Interviewer: How does a small protein grip a helical face where greasy side chains sit among serines, a glycine and scattered charges? That is the problem posed by the PTS system cellobiose-specific IIA component from Bacillota, and we start from a 70-residue minibinder.

The target sequence: MKDLELISFQIISAVGSARSLYIEAIQEAKNKNFKRAKSLVEEGSSQFIEGHRAHTKLIQEEANINDISINLLLVHAEDQLMSVDTFKIIAEEFIEIYEKLDYKEIL

The starting binder: MTKKEKVKEIKKFMRTIIEKQEKLGFGKEASKLVKEGVEILETVDEESSDEELDEVIKRMKIIILKLDNL

Folding the sequences together gives this model.
Amino acid sequence: MKDLELISFQIISAVGSARSLYIEAIQEAKNKNFKRAKSLVEEGSSQFIEGHRAHTKLIQEEANINDISINLLLVHAEDQLMSVDTFKIIAEEFIEIYEKLDYKEIL
Amino acid sequence: MTKKEKVKEIKKFMRTIIEKQEKLGFGKEASKLVKEGVEILETVDEESSDEELDEVIKRMKIIILKLDNL
């Protein structure tokens, strides 16, 4: 049985996990733990892919049924999905910045 | 409460859990609790026993309390 609300919760959970990992990665990079920071970004990307897969499945099923019902939970899930990609980009940039700052301090 | 009403209540608790995570800024512990909530929600539906549904309601309330104490 298809449960739009359950799929929306699954998207939000996966995206939330990814966002948390990206935020943690920035903190690790700030503390000069660059290998761990990069590992956290990779883990976050894995979680994001899971959320994106659930979202893609939902869109395909809604199109096949040709009876689409929009609710605020689904809109919220899509909003969260889009915003988390931004957090990945930010985390990657901060890791690069902190690495460059650390290199200068050595020199 | 009917089984349908219990499932609806469980989903209402899940929405509350998500809202609390967002207010807490997506910290590691909050995100872990949200994932736990979704995993618990996945174990039941309207055909589950009343005992299973009641246990899930109890577990959802515990998750909310943990979020409130972060």
């Amino acid at each position: 049985m298809k449960d739009l609300e359950l799929i929306s919760f699954q998207i939000i959970s996966a995206v939330g996990s990814a966002r948390s990992l990206y935020i943690e990665a920035i903190q690790e990079a700030k503390n000069k733990n660059f290998k761990r920071a990069k590992s956290l970004v990779e883990e976050g990307s894995s979680q994001f892919i899971e959320g994106h897969r659930a979202h893609t499945k939902l869109i395909q099923e809604e199109a096949n049924i040709n009876d689409i019902s929009i609710n605020l939970l689904l809109v919220h899930a899509e909003d969260q999905l889009m915003s988390v990609d931004t957090f990945k980009i930010i985390a990657e940039e901060f890791i690069e910045i902190y690495e460059k700052l650390d290199y200068k301090e050595i020199l | 409460m009917t089984k349908k009403e219990k499932v609806k209540e469980i989903k209402k608790f899940m929405r509350t859990i998500i809202e609390k995570q967002e207010k807490l800024g997506f910290g590691k512990e909050a995100s872990k609790l949200v994932k736990e909530g979704v995993e618990i929600l996945e174990t039941v539906d309207e055909e589950s026993s009343d005992e299973e549904l009641d246990e899930v309601i109890k577990r959802m309330k515990i998750i909310i309390l943990k979020l409130d104490n972060l």

Designer: It has to cover the nonpolar surface while finding partners for the polar groups it shields from water. At the start, the binder's helices 1 and 2 gather around target F9, and the loop between them reaches target R19 and S20. All structures and binding effects here are computed, so experiments might show something different. Each candidate is compared with the template, meaning the best design so far.

Interviewer: Suppose the binder takes the mutation V34F. Is that an upgrade?

Designer: No, a predicted downgrade. V34, on helix 2, rests against target S13. With phenylalanine there is no reliably placed complex, so the new contacts are unknown. The ring may simply reach too far for this spot. Valine stays.

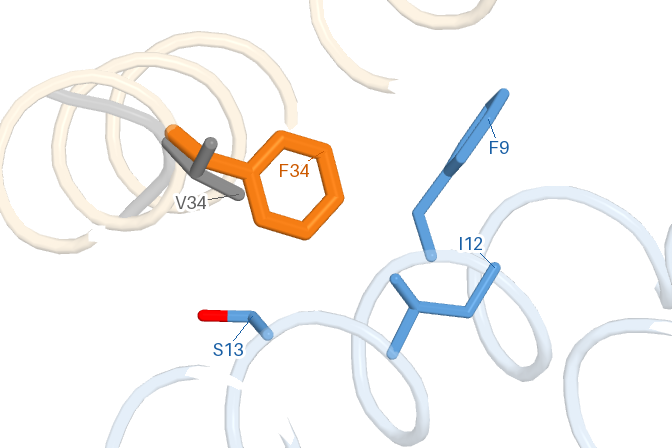
V34F near target F9, I12 and S13, with the old side chain in gray, the new one in orange and target residues in blue. Throughout, dashed lines are the polar contacts of just the one model drawn; only those that persist from model to model count as bonds in the text.

Interviewer: Is Q21R a favourable change?

Designer: Yes, it is predicted to be favourable, and this candidate becomes the template. Q21, on helix 1, only grazes target G16. Arginine lies against that glycine and hydrogen bonds to the backbone of target I12, while binder S31 gains a hydrogen bond to target S20. Glycine leaves a helix's backbone exposed, which plausibly suits a long side chain tipped with hydrogen bond donors.

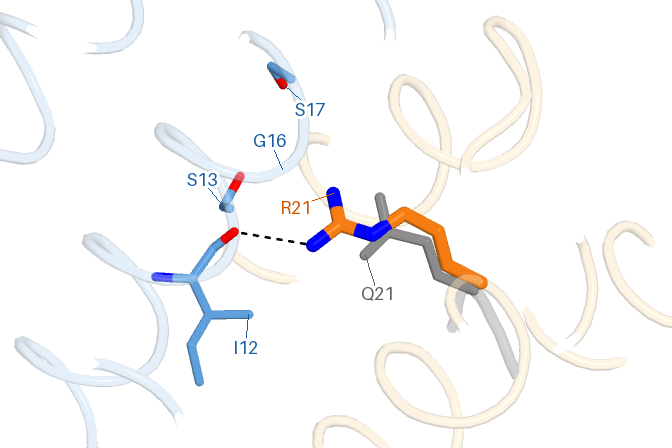
Q21R beside target I12, S13, G16 and S17.

Interviewer: What's the likely effect of F26E?

Designer: A loss in predicted binding, so F26 stays. This loop phenylalanine covers target G16 and R19, and its backbone hydrogen bonds to target S20. Glutamate keeps that bond and adds a salt bridge to R19, but leaves G16, and binder R21 loses its hold on target I12 and G16. The charge pair apparently cannot repay those losses.

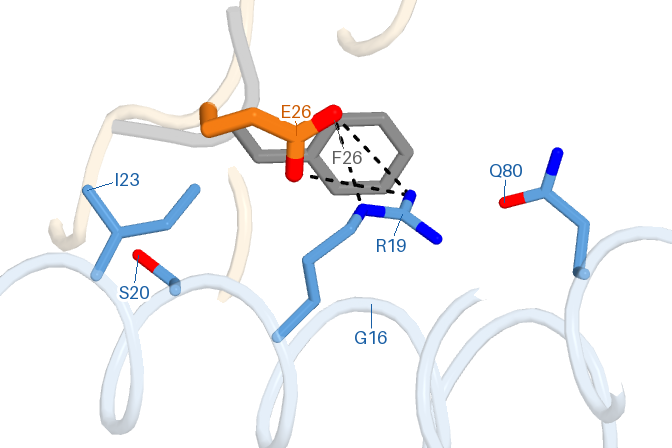
F26E with target G16, R19 and S20.

Interviewer: Assess whether or not F26Q damages binding.

Designer: It does; modelled binding suffers, and the template stands. Glutamine keeps the loop's backbone bond, hydrogen bonds to target R19 and touches target I23. Yet target G16 is again uncovered, and binder R21 again loses its contacts. This suggests that the ring helps hold the arginine in place.

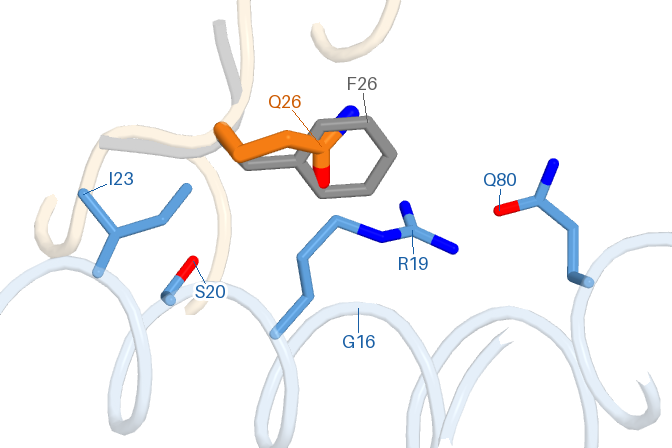
F26Q with target G16, R19, S20 and I23.

Interviewer: For K28I, which way does binding move, if at all?

Designer: Upward in the prediction, making this the new template. K28, on helix 2, forms a salt bridge with target E24 but also sits near the positive target R36. Isoleucine gives up the bridge and settles against target S20 and E24. Relief from repulsion and added packing could both contribute, and this mutation cannot separate them.

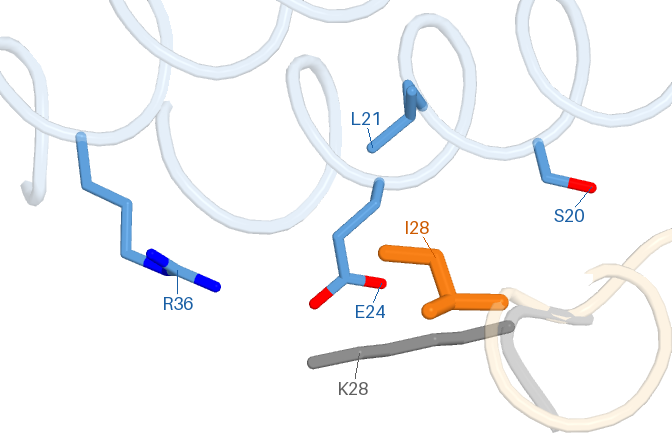
K28I among target S20, L21, E24 and R36.

Interviewer: Would swapping in S31H be an upgrade?

Designer: No, a large computed downgrade, so serine stays. From helix 2, S31 hydrogen bonds to target S20 and the backbone of target G16. Histidine instead bonds to target S17 and leans on S17 and S20. Binder R21 loses its contacts, and binder I28 comes away from S20. The ring seems too bulky for a space that a small hydroxyl fits.

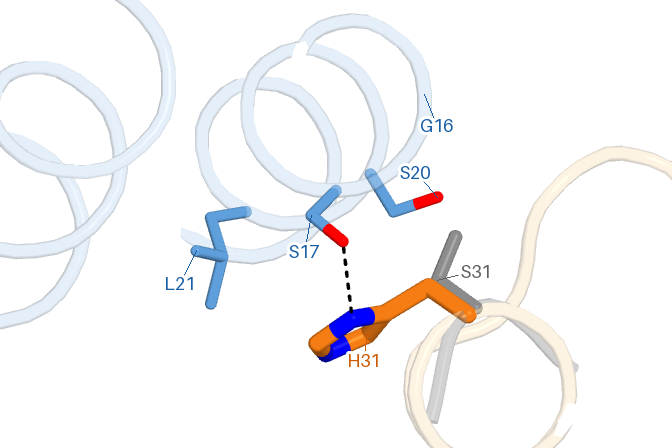
S31H facing target G16, S17, S20 and L21.

Interviewer: Could you say whether R15K is favourable?

Designer: It is predicted to be neutral, and the template keeps arginine. R15, on helix 1, pairs with target E5 and lies against target F9 and L73. Lysine preserves the salt bridge and the F9 contact but misses L73. A positive charge on a long stalk appears to do most of the job.

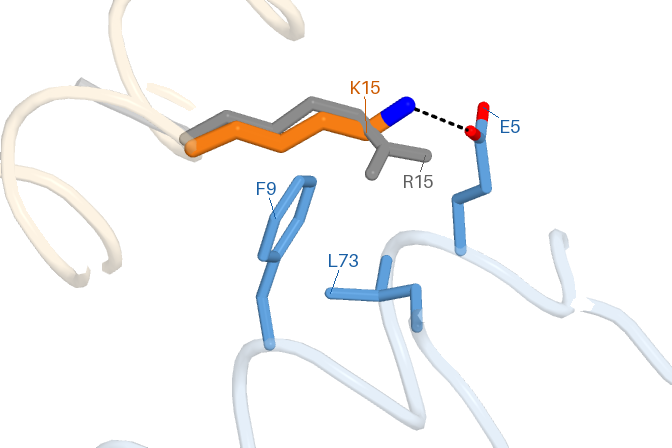
R15K near target E5, F9 and L73.

Interviewer: What is M14E likely to do?

Designer: A large loss in binding is expected, so it is not kept. M14, on helix 1, sits against target F9, and the glutamate candidate has no dependable binding arrangement. A reasonable inference is that a carboxylate pays heavily for shedding water beside an aromatic ring that offers it no compensating charge.

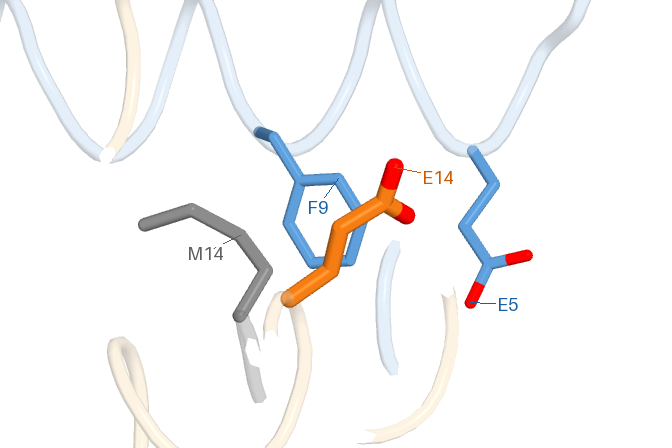
M14E laid onto the earlier design's pose, with target E5 and F9.

Interviewer: Does F26M damage binding, or not?

Designer: It does; predicted binding weakens, and phenylalanine remains. Methionine retains the loop's contact with target R19 and its backbone bond to target S20, but loses target G16. Binder R21 disengages too, as with glutamate and glutamine here. Being hydrophobic is evidently not enough, and the ring's broad, flat shape probably matters.

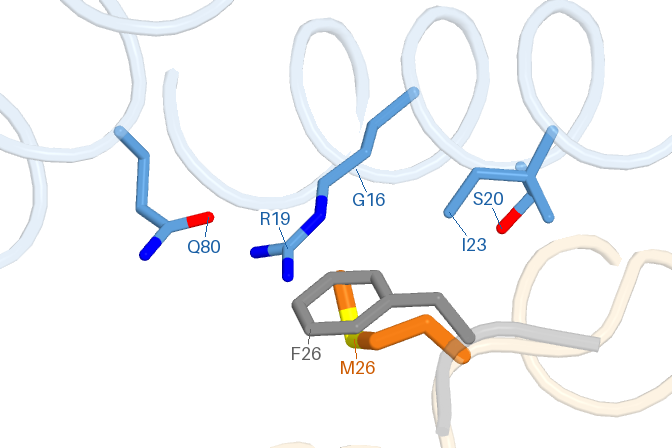
F26M alongside target G16, R19 and S20.

Interviewer: Give the direction of any change for R21I.

Designer: Steeply downward in the prediction, so arginine stays. R21 reaches from helix 1 across target G16 to the backbone of target I12. With isoleucine, the binder's placement becomes uncertain. A short, branched side chain cannot donate that hydrogen bond, which may be part of the cost.

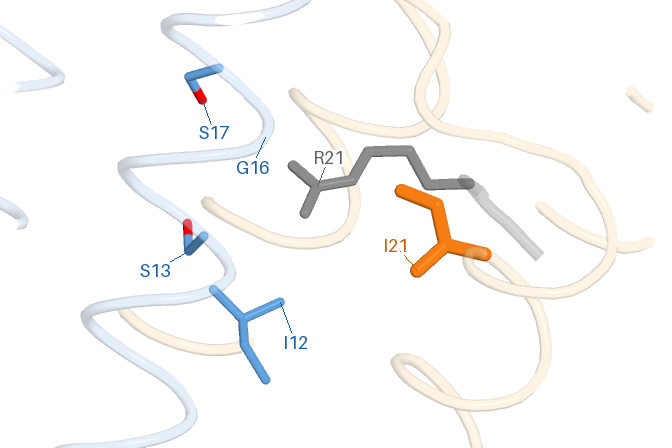
R21I beside target I12, S13, G16 and S17.

Interviewer: Suppose V34I goes in. Is that an upgrade?

Designer: No, it is a large predicted downgrade, and the template is unchanged. Both valine and isoleucine touch target S13 from helix 2, so the contacts do not explain the drop. Crowding by the extra carbon is possible. Even a conservative mutation can be costly.

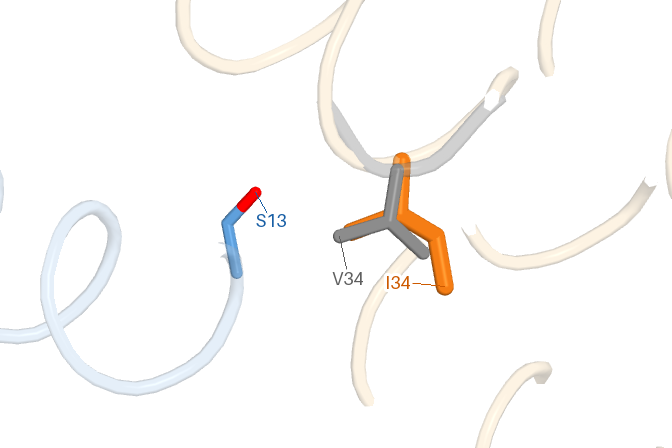
V34I opposite target S13.

Interviewer: Is E22V favourable for binding?

Designer: No, strongly unfavourable as modelled, and it is dropped. E22, on helix 1, lies against target H76 and hydrogen bonds to it, whereas valine makes no lasting target contact. Binder R21 and S31 also lose their contacts with target G16. Binder K35 gains a bond to target Q47 and binder E42 settles against target Q10, but these apparently fall well short of compensating.

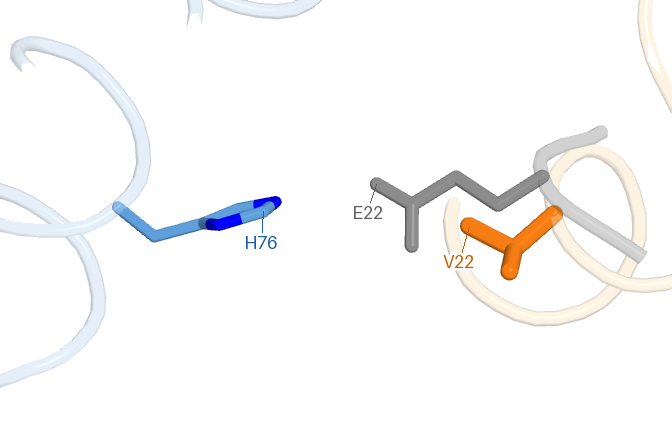
E22V near target H76.

Interviewer: What's the likely effect of V34N?

Designer: A loss in computed binding, so valine is retained. Asparagine still touches target S13 and adds a hydrogen bond to it. Along helix 2, K35 gains a bond to target Q47, while S31 loses its bond to the backbone of target G16. Every replacement tried at position 34 extends farther than valine, so a tight fit could account for them all, though not for their order.

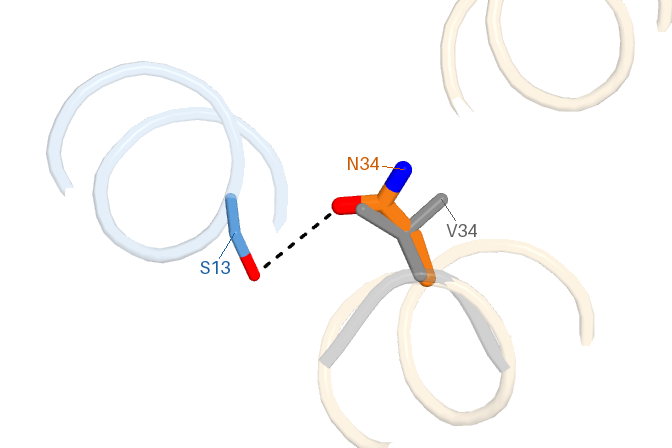
V34N opposite target S13.

Interviewer: Assess whether or not K35E harms binding.

Designer: It doesn't; predicted binding holds about steady, and the template keeps lysine. K35, on helix 2, only brushes target S13 and Q47. Glutamate makes a hydrogen bond to target S17, while binder S31 loses its bond to the backbone of target G16. The gain and loss may roughly cancel.

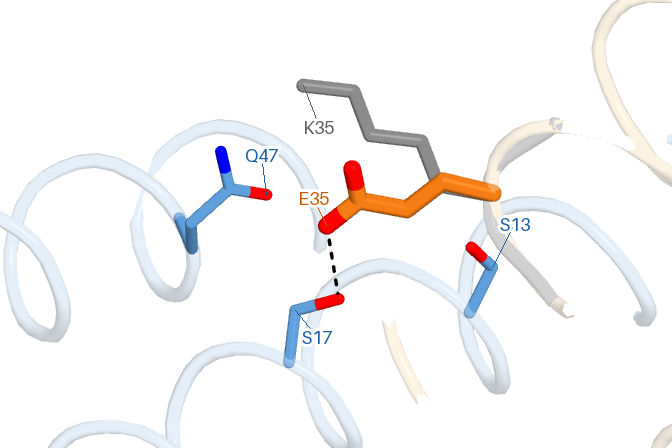
K35E with target S13, S17 and Q47.

Interviewer: In which direction, if any, does E22M move binding?

Designer: Sharply downward, by prediction, so glutamate stays. Methionine still reaches target H76 from helix 1, but without the hydrogen bond. Other contacts along that helix go too: the K11 salt bridge to target E5, R15 against target L73, and R21 against target G16. The polar link may help seat the whole helix.

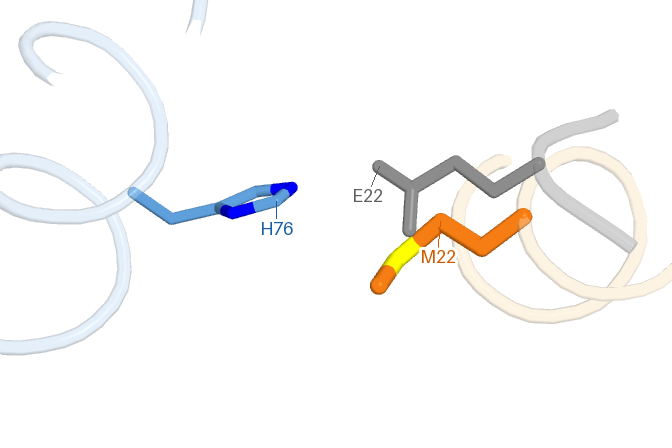
E22M near target H76.

Interviewer: Would V38I count as an upgrade?

Designer: No, a modelled downgrade, and it is not carried forward. V38, on helix 2, nestles among target F9, Q10 and S13. Isoleucine keeps F9 and S13 but loses Q10. The larger side chain seems to match this surface less well.

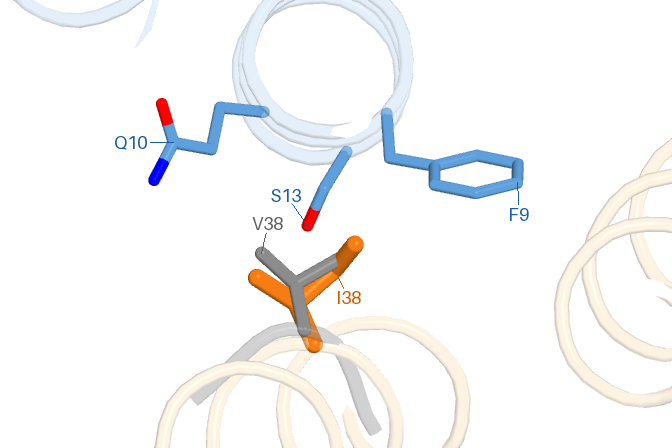
V38I among target F9, Q10 and S13.

Interviewer: Is E22Q a favourable mutation?

Designer: No, it is predicted to be highly unfavourable, and E22 remains. Glutamine has nearly glutamate's shape, yet it only skims target H76, and its helix 1 neighbour R21 lets go of target I12 and G16. Valine, methionine and glutamine all lack the charge and all lose the hydrogen bond, which points to a need for the carboxylate itself.

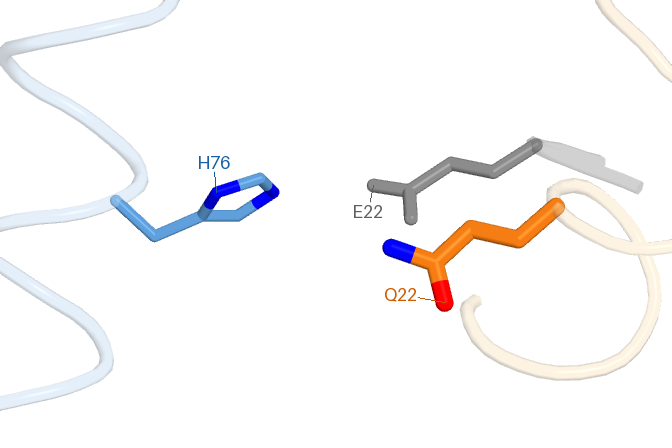
E22Q near target H76.

Interviewer: What effect is likely from G27P?

Designer: A gain in predicted binding, and this candidate becomes the template. Glycine and proline alike make only glancing contact with target S20 from the loop, so direct contact does not explain it. Nearby, binder S31 gains packing against target S17. Proline restricts the backbone and may steady the turn into helix 2, though that is an inference.

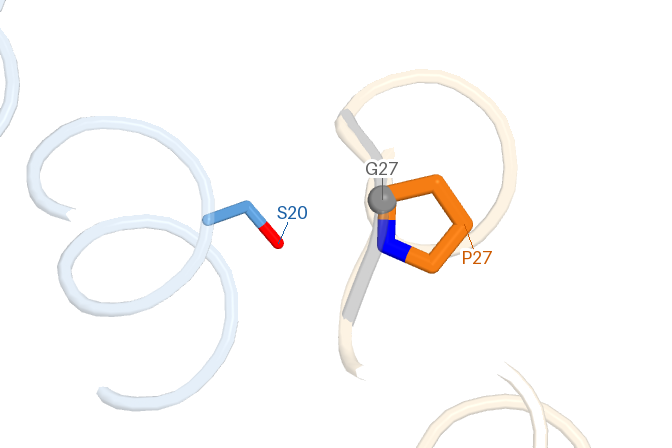
G27P beside target S20.

Interviewer: Which design is best overall?

Designer: The one carrying Q21R, K28I and G27P. It is predicted to bind far better than the start, with a confidently modelled interface.

Its sequence: MTKKEKVKEIKKFMRTIIEKREKLGFPIEASKLVKEGVEILETVDEESSDEELDEVIKRMKIIILKLDNL

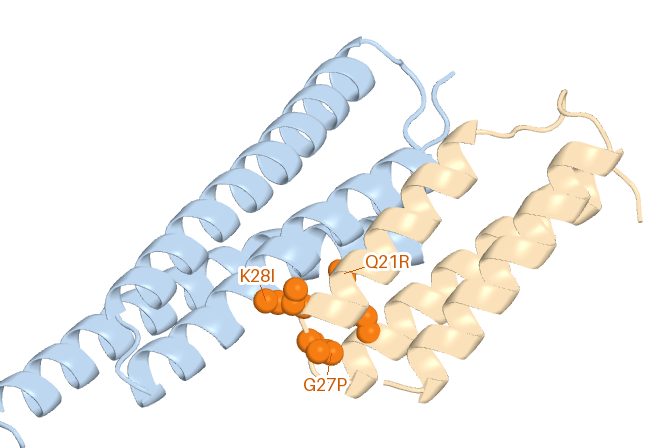
The whole final complex, with the target in pale blue, the binder in pale orange and side chains that differ from the start as orange spheres.

Interviewer: What does this target want from a binder?

Designer: The predictions favour nonpolar cover for target F9, supplied by binder M14, I18, V38 and L41. Positive side chains border it, with binder K11 pairing with target D3 and E5, and either arginine or lysine at binder position 15 pairing with E5. Binder E42 bonds to target Q10. The roles of K11, I18, L41 and E42 rest on modelled contacts alone, since no candidate changes them.

Around target G16, the preferred binder residues are an arginine at 21 to reach the target backbone, a phenylalanine at 26 and a small serine at 31. Glutamate is favoured at 22 to engage target H76, proline at 27 in the loop, and isoleucine over lysine at 28.

The predictions argue against a negative charge at binder position 14, removing the carboxylate at 22, trading the ring at 26 for a flexible chain, and lengthening the side chains at 31, 34 or 38. They also give little reason to add a hydrogen bond or salt bridge at the expense of the contacts around target G16.